# Tuning an antibody Fv against a PepSY domain-containing protein

The target is a PepSY domain-containing protein from Bryobacterales, possibly just one domain of it: MDSGSISPVVTSLAASAANSPKPSERMTEHRELIQAVRALNGAEVFGQDEELTFQLDRDTHRPVLRIVDRKTGEVLKQVPPESVLRWARRLNTP

The starting antibody Fv is: VH: EVQLVESGGGLVQPGGSLRLSCAASGFDIIDFIMNWVRQAPGKGLEWVSWIIPLINLTYYADSVKGRFTISRDNAKNSLSLQMNSLRDEDTAVYYCARESSDSDEGDLSVWGQGTTVTVSS VL: DIQMTQSPSSVSASVGDRVTITCRASQGIGNYLAWYQQKPGKAPKFLIYAASSLQSGVPSRFSGSGSGTDFTLTISSLQPEDFATYYCLQLHSRSLTFGGGTKVEIK

Backbone model:
């Protein structure tokens, strides 16, 4: 696979275990969504010039999903996590 | 106010063609999965097709594959169904419907009033 | 396609009766099931999503249950306005499938 299909999948940086969500719980909460992003980019539904990216908001820890231009990094549209999950399910469920 | 209004139904002969339209207001169709559902006289509901307008991904019931084409115009906020090679069994009220975006499970939460297609010689 | 078998096809009941309608999927569909009410000449009205979640504005006498293959819609105390045909819909697969419908007739 060339670099064009690689999405920046961002996992939360490890914080002190005493005072933040456990890493395994946070990964579990977003695993389905990260897999959905990977599936949509792998199917090239956004073409060669765009990709779906996954990030966590630093303050709220909520997923932020954006379609970006791969060449410029420009954010083209922010999409709800629920939509991404549903699109990926529709794509992958015969 | 969220609203869907279908148009373009009518009387057509077998083998003919017809194009249905669905005008959406109160929301942008690009943000939702959109559907066509039909109901033959005295019969139950039958799903026809869906589209994900943002990525132009479509899918069809086996009964209409190759004959019907769902499409959208994001700028006009409208959905279309091009129906070719029409048959007597395509006679139905045709509804457009919007899926909710609140959950992964889905539903057909918003419906238009329907437009009637009659295929008869 | 996933077949949805809905039963009974019709039921006659009195006001105040408990009415139960079932849908059975030909394969597991998790909780990807919705219920609709339709009155003659009208578009379907959305009642329940995710098998058991009541849509806002739907009377609490309606409830849904089930997961996997067997699902029920229950009207706990039938009212005159509940005369209608009820449909289940699976949204698990690419091809959406409605059940055949259950006509509820009020005596």
């Amino acid at each position: 696979m060339d670099s064009g299909s690689i999405s920046p999948v961002v996992t939360s940086l490890a914080a002190s275990a005493a005072n933040s969500p456990k890493p395994s719980e946070r990964m579990t909460e977003h695993r389905e969504l990260i897999q959905a992003v990977r599936a949509l980019n792998g199917a090239e539904v956004f073409g060669q010039d765009e990709e779906l990216t996954f990030q966590l908001d630093r303050d709220t820890h909520r997923p932020v999903l954006r379609i970006v231009d791969r060449k410029t990094g420009e954010v083209l549209k922010q999409v709800p996590p629920e939509s991404v999950l549903r699109w990926a399910r529709r794509l992958n469920t015969p | 106010e969220v609203q869907l209004v279908e148009s373009g139904g009518g009387l057509v002969q077998p083998g003919g063609s017809l194009r249905l339209s669905c005008a959406a207001s109160g929301f942008d169709i690009i943000d939702f999965i959109m559907n066509w559902v039909r109901q033959a006289p005295g019969k139950g509901l039958e799903w026809v097709s869906w589209i994900i307008p943002l990525i132009n991904l479509t899918y069809y019931a086996d009964s209409v594959k190759g004959r019907f084409t769902i499409s959208r115009d994001n700028a006009k906020n409208s959905l279309s169904l091009q129906m070719n090679s029409l048959r007597d069994e395509d006679t139905a009220v045709y509804y457009c419907a919007r899926e909710s975006s609140d959950s992964d499970e889905g539903d057909l939460s918003v419906w238009g009033q329907g437009t009637t297609v009659t295929v008869s010689s | 396609d996933i077949q949805m078998t809905q039963s009974p096809s019709s039921v006659s009941a009195s006001v105040g009766d408990r009415v139960t309608i079932t849908c059975r999927a030909s394969q597991g569909i998790g909780n990807y099931l919705a219920w609709y009410q339709q009155k003659p000449g009208k578009a379907p009205k959305f009642l329940i999503y995710a098998a058991s979640s009541l849509q806002s504005g739907v009377p609490s006498r309606f409830s849904g249950s089930g997961s996997g293959t067997d699902f029920t819609l229950t009207i706990s105390s039938l009212q005159p306005e509940d005369f209608a045909t009820y449909y289940c819909l699976q949204l698990h697969s690419r091809s959406l499938t409605f059940g055949g419908g259950t006509k509820v007739e009020i005596k």

The site centres on a target helix running from Glu82 to Leu91, which displays Trp87 and the positively charged Arg86, Arg89 and Arg90. Heavy-chain CDR-H3 and light-chain CDR-L3 meet these arginines, and CDR-L3 also reaches target Thr93 and Pro94. Heavy-chain CDR-H2 covers a hydrophobic patch formed by target Val45, Phe46, Ile67 and Trp87, while CDR-H1 reaches target Lys77.

Every effect on binding here is judged by computation from a predicted structure, with nothing measured. Residues are numbered sequentially along each chain, and each variant is built on and compared with the working design, the best one so far.

## 1. Heavy-chain Asp104→Gln and light-chain Leu91→Tyr

Heavy-chain Asp104 forms a salt bridge with target Arg89, plus backbone-mediated hydrogen bonds with Arg86 and Arg89. Light-chain Leu91 bonds to target Arg89 through its backbone. The paired mutations are predicted to be harmless but no improvement, so the working design stays.

Gln104 has no steady contact and heavy-chain Ser103 loses its bond to target Arg86, while Tyr91 keeps the backbone bond. The Asp104 salt bridge looks dispensable, at least in this pairing.

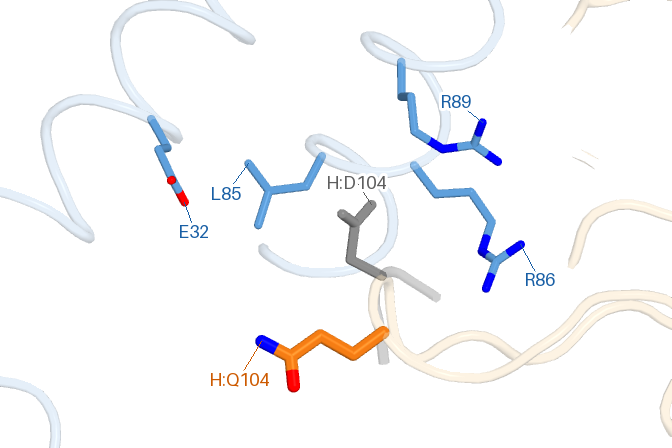
Heavy-chain Asp104→Gln, with the old side chain in gray, the new one in orange and target residues including Leu85, Arg86 and Arg89 in blue. In every panel, a dashed line is a polar contact in that particular model; the text goes by what most predictions agree on, which may be fewer bonds.

## 2. Light-chain Leu91→Ala

This mutation trims light-chain Leu91, whose backbone bonds to target Arg89. Predicted affinity is about the same, and leucine stays.

Ala91 makes the same hydrogen bond. A main-chain contact asks little of the side chain, which probably explains why alanine, leucine and tyrosine all fit.

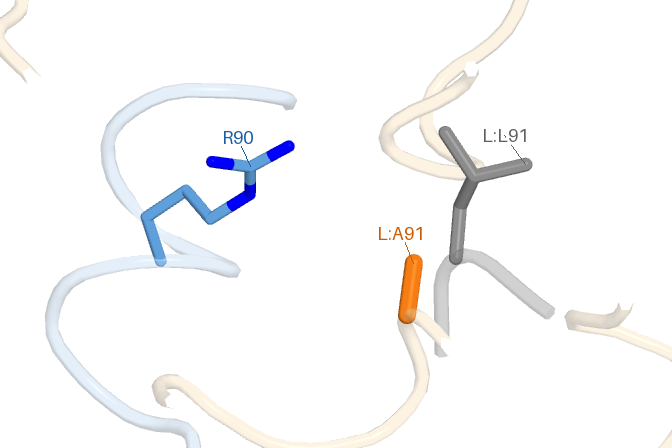
Light-chain Leu91→Ala beside target Arg90.

## 3. Heavy-chain Glu99→Tyr

Heavy-chain Glu99, in CDR-H3, forms salt bridges with target Arg86 and Arg90. Putting tyrosine there is a large predicted loss.

The variant cannot be placed confidently on the target, so its contacts are unknown. A bulky neutral ring presumably cannot replace a carboxylate shared between arginines.

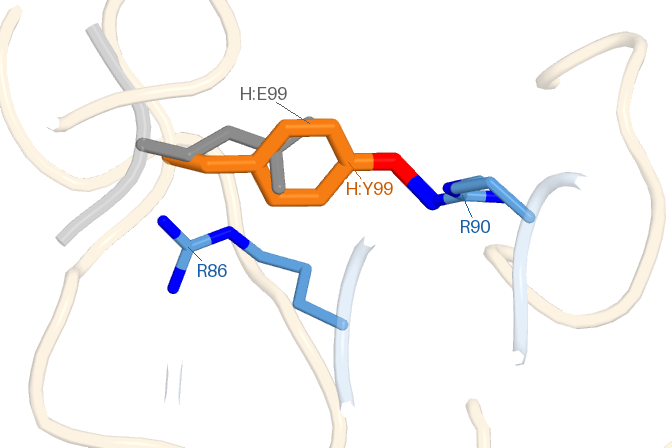
Heavy-chain Glu99→Tyr with target Arg86 and Arg90.

## 4. Heavy-chain Glu99→Arg

Here the same glutamate, paired with target Arg86 and Arg90, becomes a long, flexible cation. The variant is a far poorer predicted binder, and Glu99 is retained.

Again no reliable binding geometry emerges. Charge repulsion is plausible, but since neutral tyrosine also fares badly, losing the acid is the simplest shared explanation.

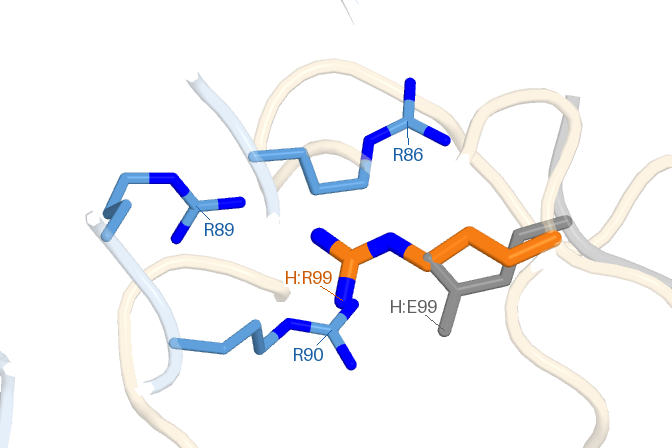
Heavy-chain Glu99→Arg, overlaid on the working design's pose, with target Arg86, Arg89 and Arg90.

## 5. Light-chain His92→Asp and Arg94→Met

In CDR-L3, the backbone of His92 bonds to target Arg89. Light-chain Arg94 hydrogen-bonds to the backbone of target Arg90, Leu91 and Thr93, and rests against Thr93 and Pro94. Changing both is predicted to be very harmful, and neither mutation is kept.

The modelled complex is too uncertain to read. Arginine suits the exposed carbonyls at the end of a helix, so its removal may contribute, but Asp92 could equally be responsible.

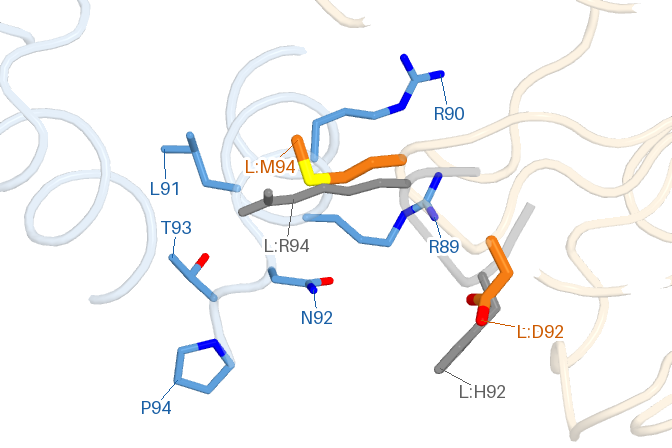
Light-chain His92→Asp and Arg94→Met along target Arg89 through Pro94.

## 6. Heavy-chain Asp104→Leu and light-chain Arg94→Leu

Leucine replaces both heavy-chain Asp104, the partner of target Arg89, and light-chain Arg94, which bonds to the end of the target helix. There is no clear predicted gain or loss, so the working design is unchanged.

Leu104 lies against target Glu82 and Leu85, and Leu94 against target Arg90 and Thr93. Heavy-chain Ile33 loses contact with target Arg86. New packing may offset the lost polar bonds, and arginine at light-chain position 94 is apparently not essential.

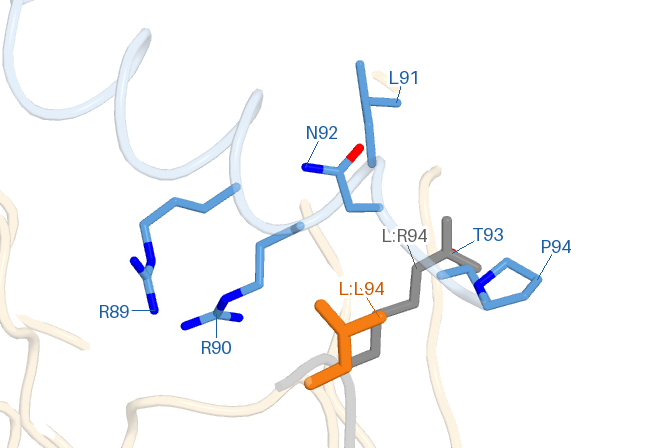
Light-chain Arg94→Leu along target Arg89 through Pro94.

## 7. Heavy-chain Ile30→Asp and Gly106→Tyr

Ile30 in CDR-H1 only grazes target Lys77, and Gly106 in CDR-H3 hardly reaches target Arg86. Together the mutations give a large predicted gain, and this becomes the working design.

Tyr106 packs against target Arg86 and Arg89, where an aromatic face suits the flat, cationic side chains. Asp30 only brushes target Lys77 and Trp87, but its neighbours engage: heavy-chain Asp28 gains a salt bridge to Lys77, and heavy-chain Asp31 gains contact with target Pro80 and a backbone bond to Ser83.

Backbone bonds from heavy-chain Ser103 and Asp104 and light-chain Leu91 are lost. Both mutations could be helping, and this variant cannot divide the credit.

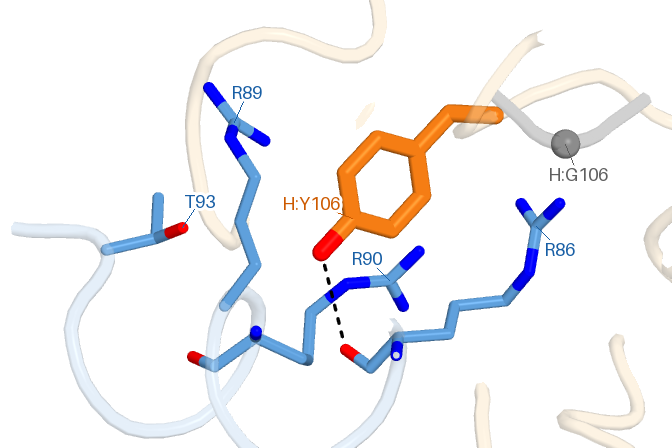
Heavy-chain Gly106→Tyr with target Arg86, Arg89, Arg90 and Thr93.

## 8. Heavy-chain Leu54→Met and Asp102→Tyr

Leu54 in CDR-H2 sits against target Ile67, Lys77 and Trp87, while Asp102 in CDR-H3 makes a backbone bond to target Arg86. The variant is a comparable predicted binder and is not carried forward.

Both replacements reproduce those contacts. Nearby, target Trp87 trades heavy-chain Ile33 for Ile55, and heavy-chain Ser103 gains hydrogen bonds to target Glu82. Methionine seems to fill the space much as leucine does, and the backbone bond needs no acid.

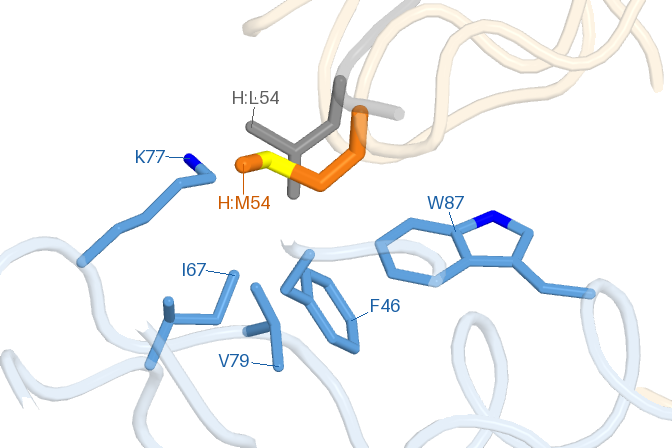
Heavy-chain Leu54→Met among target Phe46, Ile67, Lys77, Val79 and Trp87.

## 9. Heavy-chain Tyr106→Pro

Proline replaces the tyrosine lying against target Arg86 and Arg89. Predicted affinity is much lower, so Tyr106 stays.

Pro106 makes only glancing contact with target Arg89 and Arg90. Some contacts appear elsewhere, but heavy-chain Asp28 and Asp31 lose their salt bridges to target Lys77. This fits a useful role for the ring, although proline may also distort the loop and shift the whole interface.

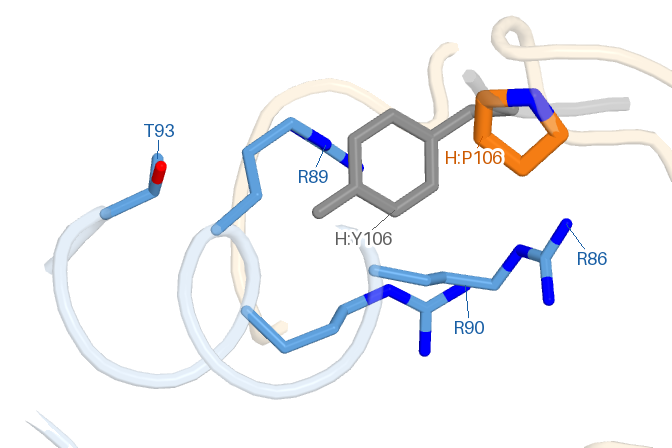
Heavy-chain Tyr106→Pro with target Arg86, Arg89, Arg90 and Thr93.

## 10. Light-chain Leu96→Phe

Leu96 in CDR-L3 has no consistent contact with the target. Phenylalanine is predicted to be helpful and joins the working design.

Phe96 reaches target Arg90, plausibly giving another arginine an aromatic surface to lean on. Heavy-chain Ser103 also gains hydrogen bonds to target Glu82, although heavy-chain Asp102 now sits near that same negative charge.

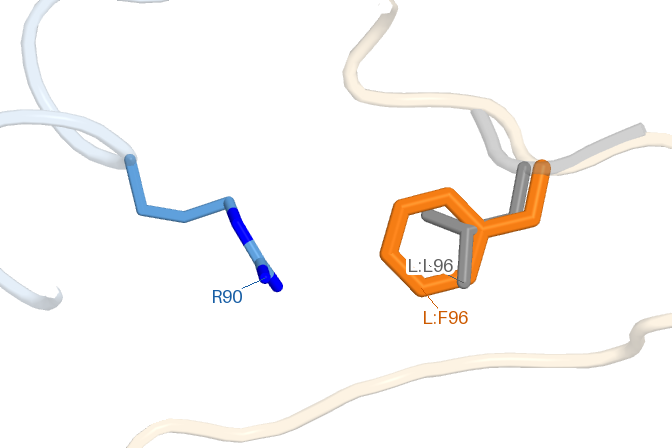
Light-chain Leu96→Phe beside target Arg90.

## 11. Heavy-chain Ser109→Asp

Ser109, late in CDR-H3, makes no lasting target contact. Aspartate leaves predicted affinity essentially level and is not adopted.

Asp109 finds no partner either, and target Glu82 loses both its bonds to heavy-chain Ser103 and its closeness to Asp102. Extra negative charge seems to offer little when it is out of reach of the target's arginines.

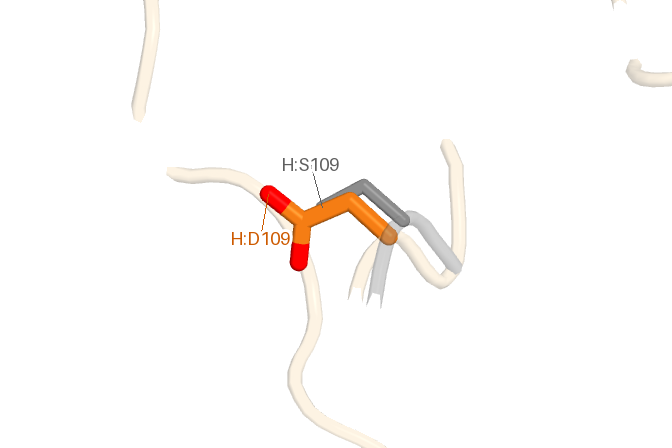
Heavy-chain Ser109→Asp, with no target residue near enough to be drawn.

## 12. Heavy-chain Asp30→Tyr

Asp30 lies at the fringe of target Lys77 and Trp87. With tyrosine in its place the Fv is a much poorer predicted binder, so aspartate remains.

Tyr30 has no steady contact, and the contacts alone do not explain so large an effect. Aspartate may support the shape of CDR-H1 or add to its attraction for target Lys77.

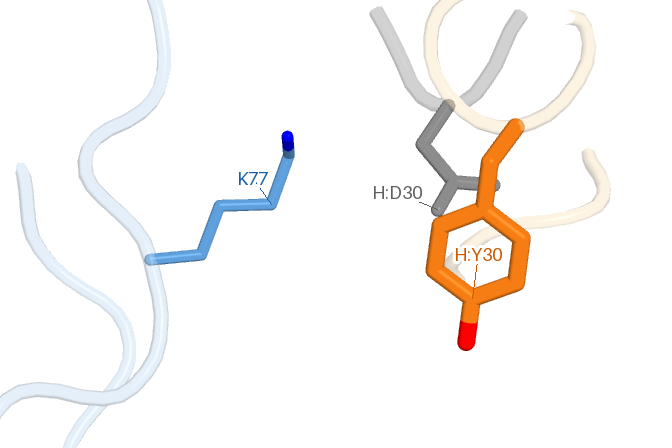
Heavy-chain Asp30→Tyr near target Lys77.

## 13. Light-chain Arg94→Asn

Light-chain Arg94 bonds to the backbone of target Arg90, Leu91 and Thr93 and leans on Thr93 and Pro94. Shortening it to asparagine is a predicted loss, and arginine is kept.

Asn94 holds on to target Arg90 and Thr93 but not Leu91 or Pro94. Light-chain His92 gains a backbone bond to target Arg89, while heavy-chain Ser103 lets go of target Glu82. Since leucine is tolerated in variant 6, nonpolar bulk may matter alongside hydrogen bonding, though that variant differs elsewhere too.

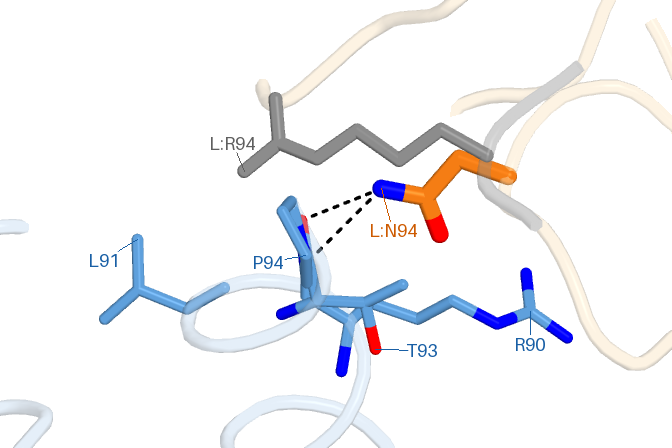
Light-chain Arg94→Asn with target Arg90, Leu91, Thr93 and Pro94.

## 14. Heavy-chain Ile55→Phe

Ile55 in CDR-H2 rests on target Val45 and Phe46. Predicted affinity is higher with phenylalanine, which enters the working design.

Phe55 keeps those contacts and adds target Trp87. The larger ring probably covers this hydrophobic, partly aromatic patch more completely.

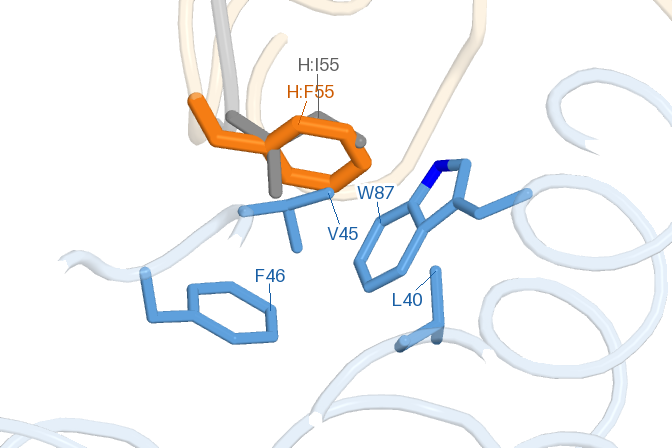
Heavy-chain Ile55→Phe with target Leu40, Val45, Phe46 and Trp87.

## 15. Heavy-chain Ser103→Ile

Ser103 in CDR-H3 hydrogen-bonds to target Glu82 and Arg89 and fits against Glu82, Leu85 and Arg86. Isoleucine is predicted to be harmless without being helpful, so serine stays.

Ile103 loses the bonds to target Glu82, keeps the backbone bond to Arg89, and contacts Leu85, Arg86 and Arg89. It looks like an even trade of polar bonds for nonpolar packing.

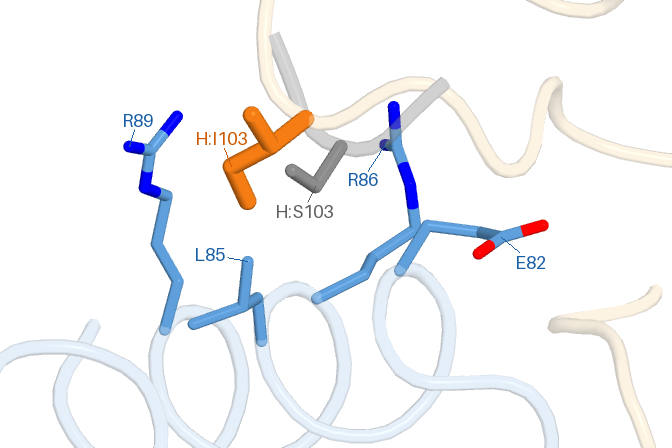
Heavy-chain Ser103→Ile with target Glu82, Leu85, Arg86 and Arg89.

## The final design and what the target wants

The best design is variant 14, a far better predicted binder than the start, with a confidently modelled interface. It carries heavy-chain Ile30→Asp, Ile55→Phe and Gly106→Tyr, plus light-chain Leu96→Phe.

Its sequence is: VH: EVQLVESGGGLVQPGGSLRLSCAASGFDIDDFIMNWVRQAPGKGLEWVSWIIPLFNLTYYADSVKGRFTISRDNAKNSLSLQMNSLRDEDTAVYYCARESSDSDEYDLSVWGQGTTVTVSS VL: DIQMTQSPSSVSASVGDRVTITCRASQGIGNYLAWYQQKPGKAPKFLIYAASSLQSGVPSRFSGSGSGTDFTLTISSLQPEDFATYYCLQLHSRSFTFGGGTKVEIK

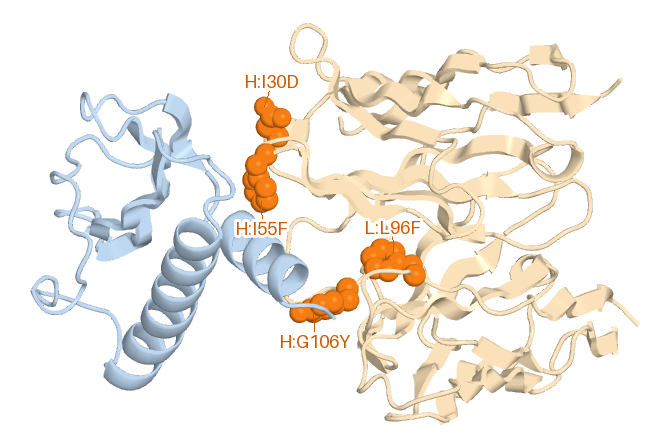
The final complex, with the target in pale blue, the Fv in pale orange and the side chains that differ from the start as orange spheres.

The predictions favor surrounding the target's arginines with a well-placed acid and aromatic rings: heavy-chain Glu99 bridging Arg86 and Arg90, heavy-chain Tyr106 against Arg86 and Arg89, and light-chain Phe96 joining heavy-chain Trp50 at Arg90. Around target Trp87 they favor hydrophobic side chains at heavy-chain positions 33, 52, 54 and 55, with phenylalanine preferred to isoleucine at 55. They also favor an acidic CDR-H1 near target Lys77, including the lightly contacting Asp30, and arginine or perhaps leucine at light-chain position 94.

The mutations to avoid, by these predictions, are tyrosine or arginine at heavy-chain 99, proline at heavy-chain 106, tyrosine at heavy-chain 30, asparagine at light-chain 94, and light-chain Asp92 combined with Met94. Light-chain 91 and heavy-chain 102, 103, 104 and 109 tolerate the substitutions tried, but show no predicted gain from them.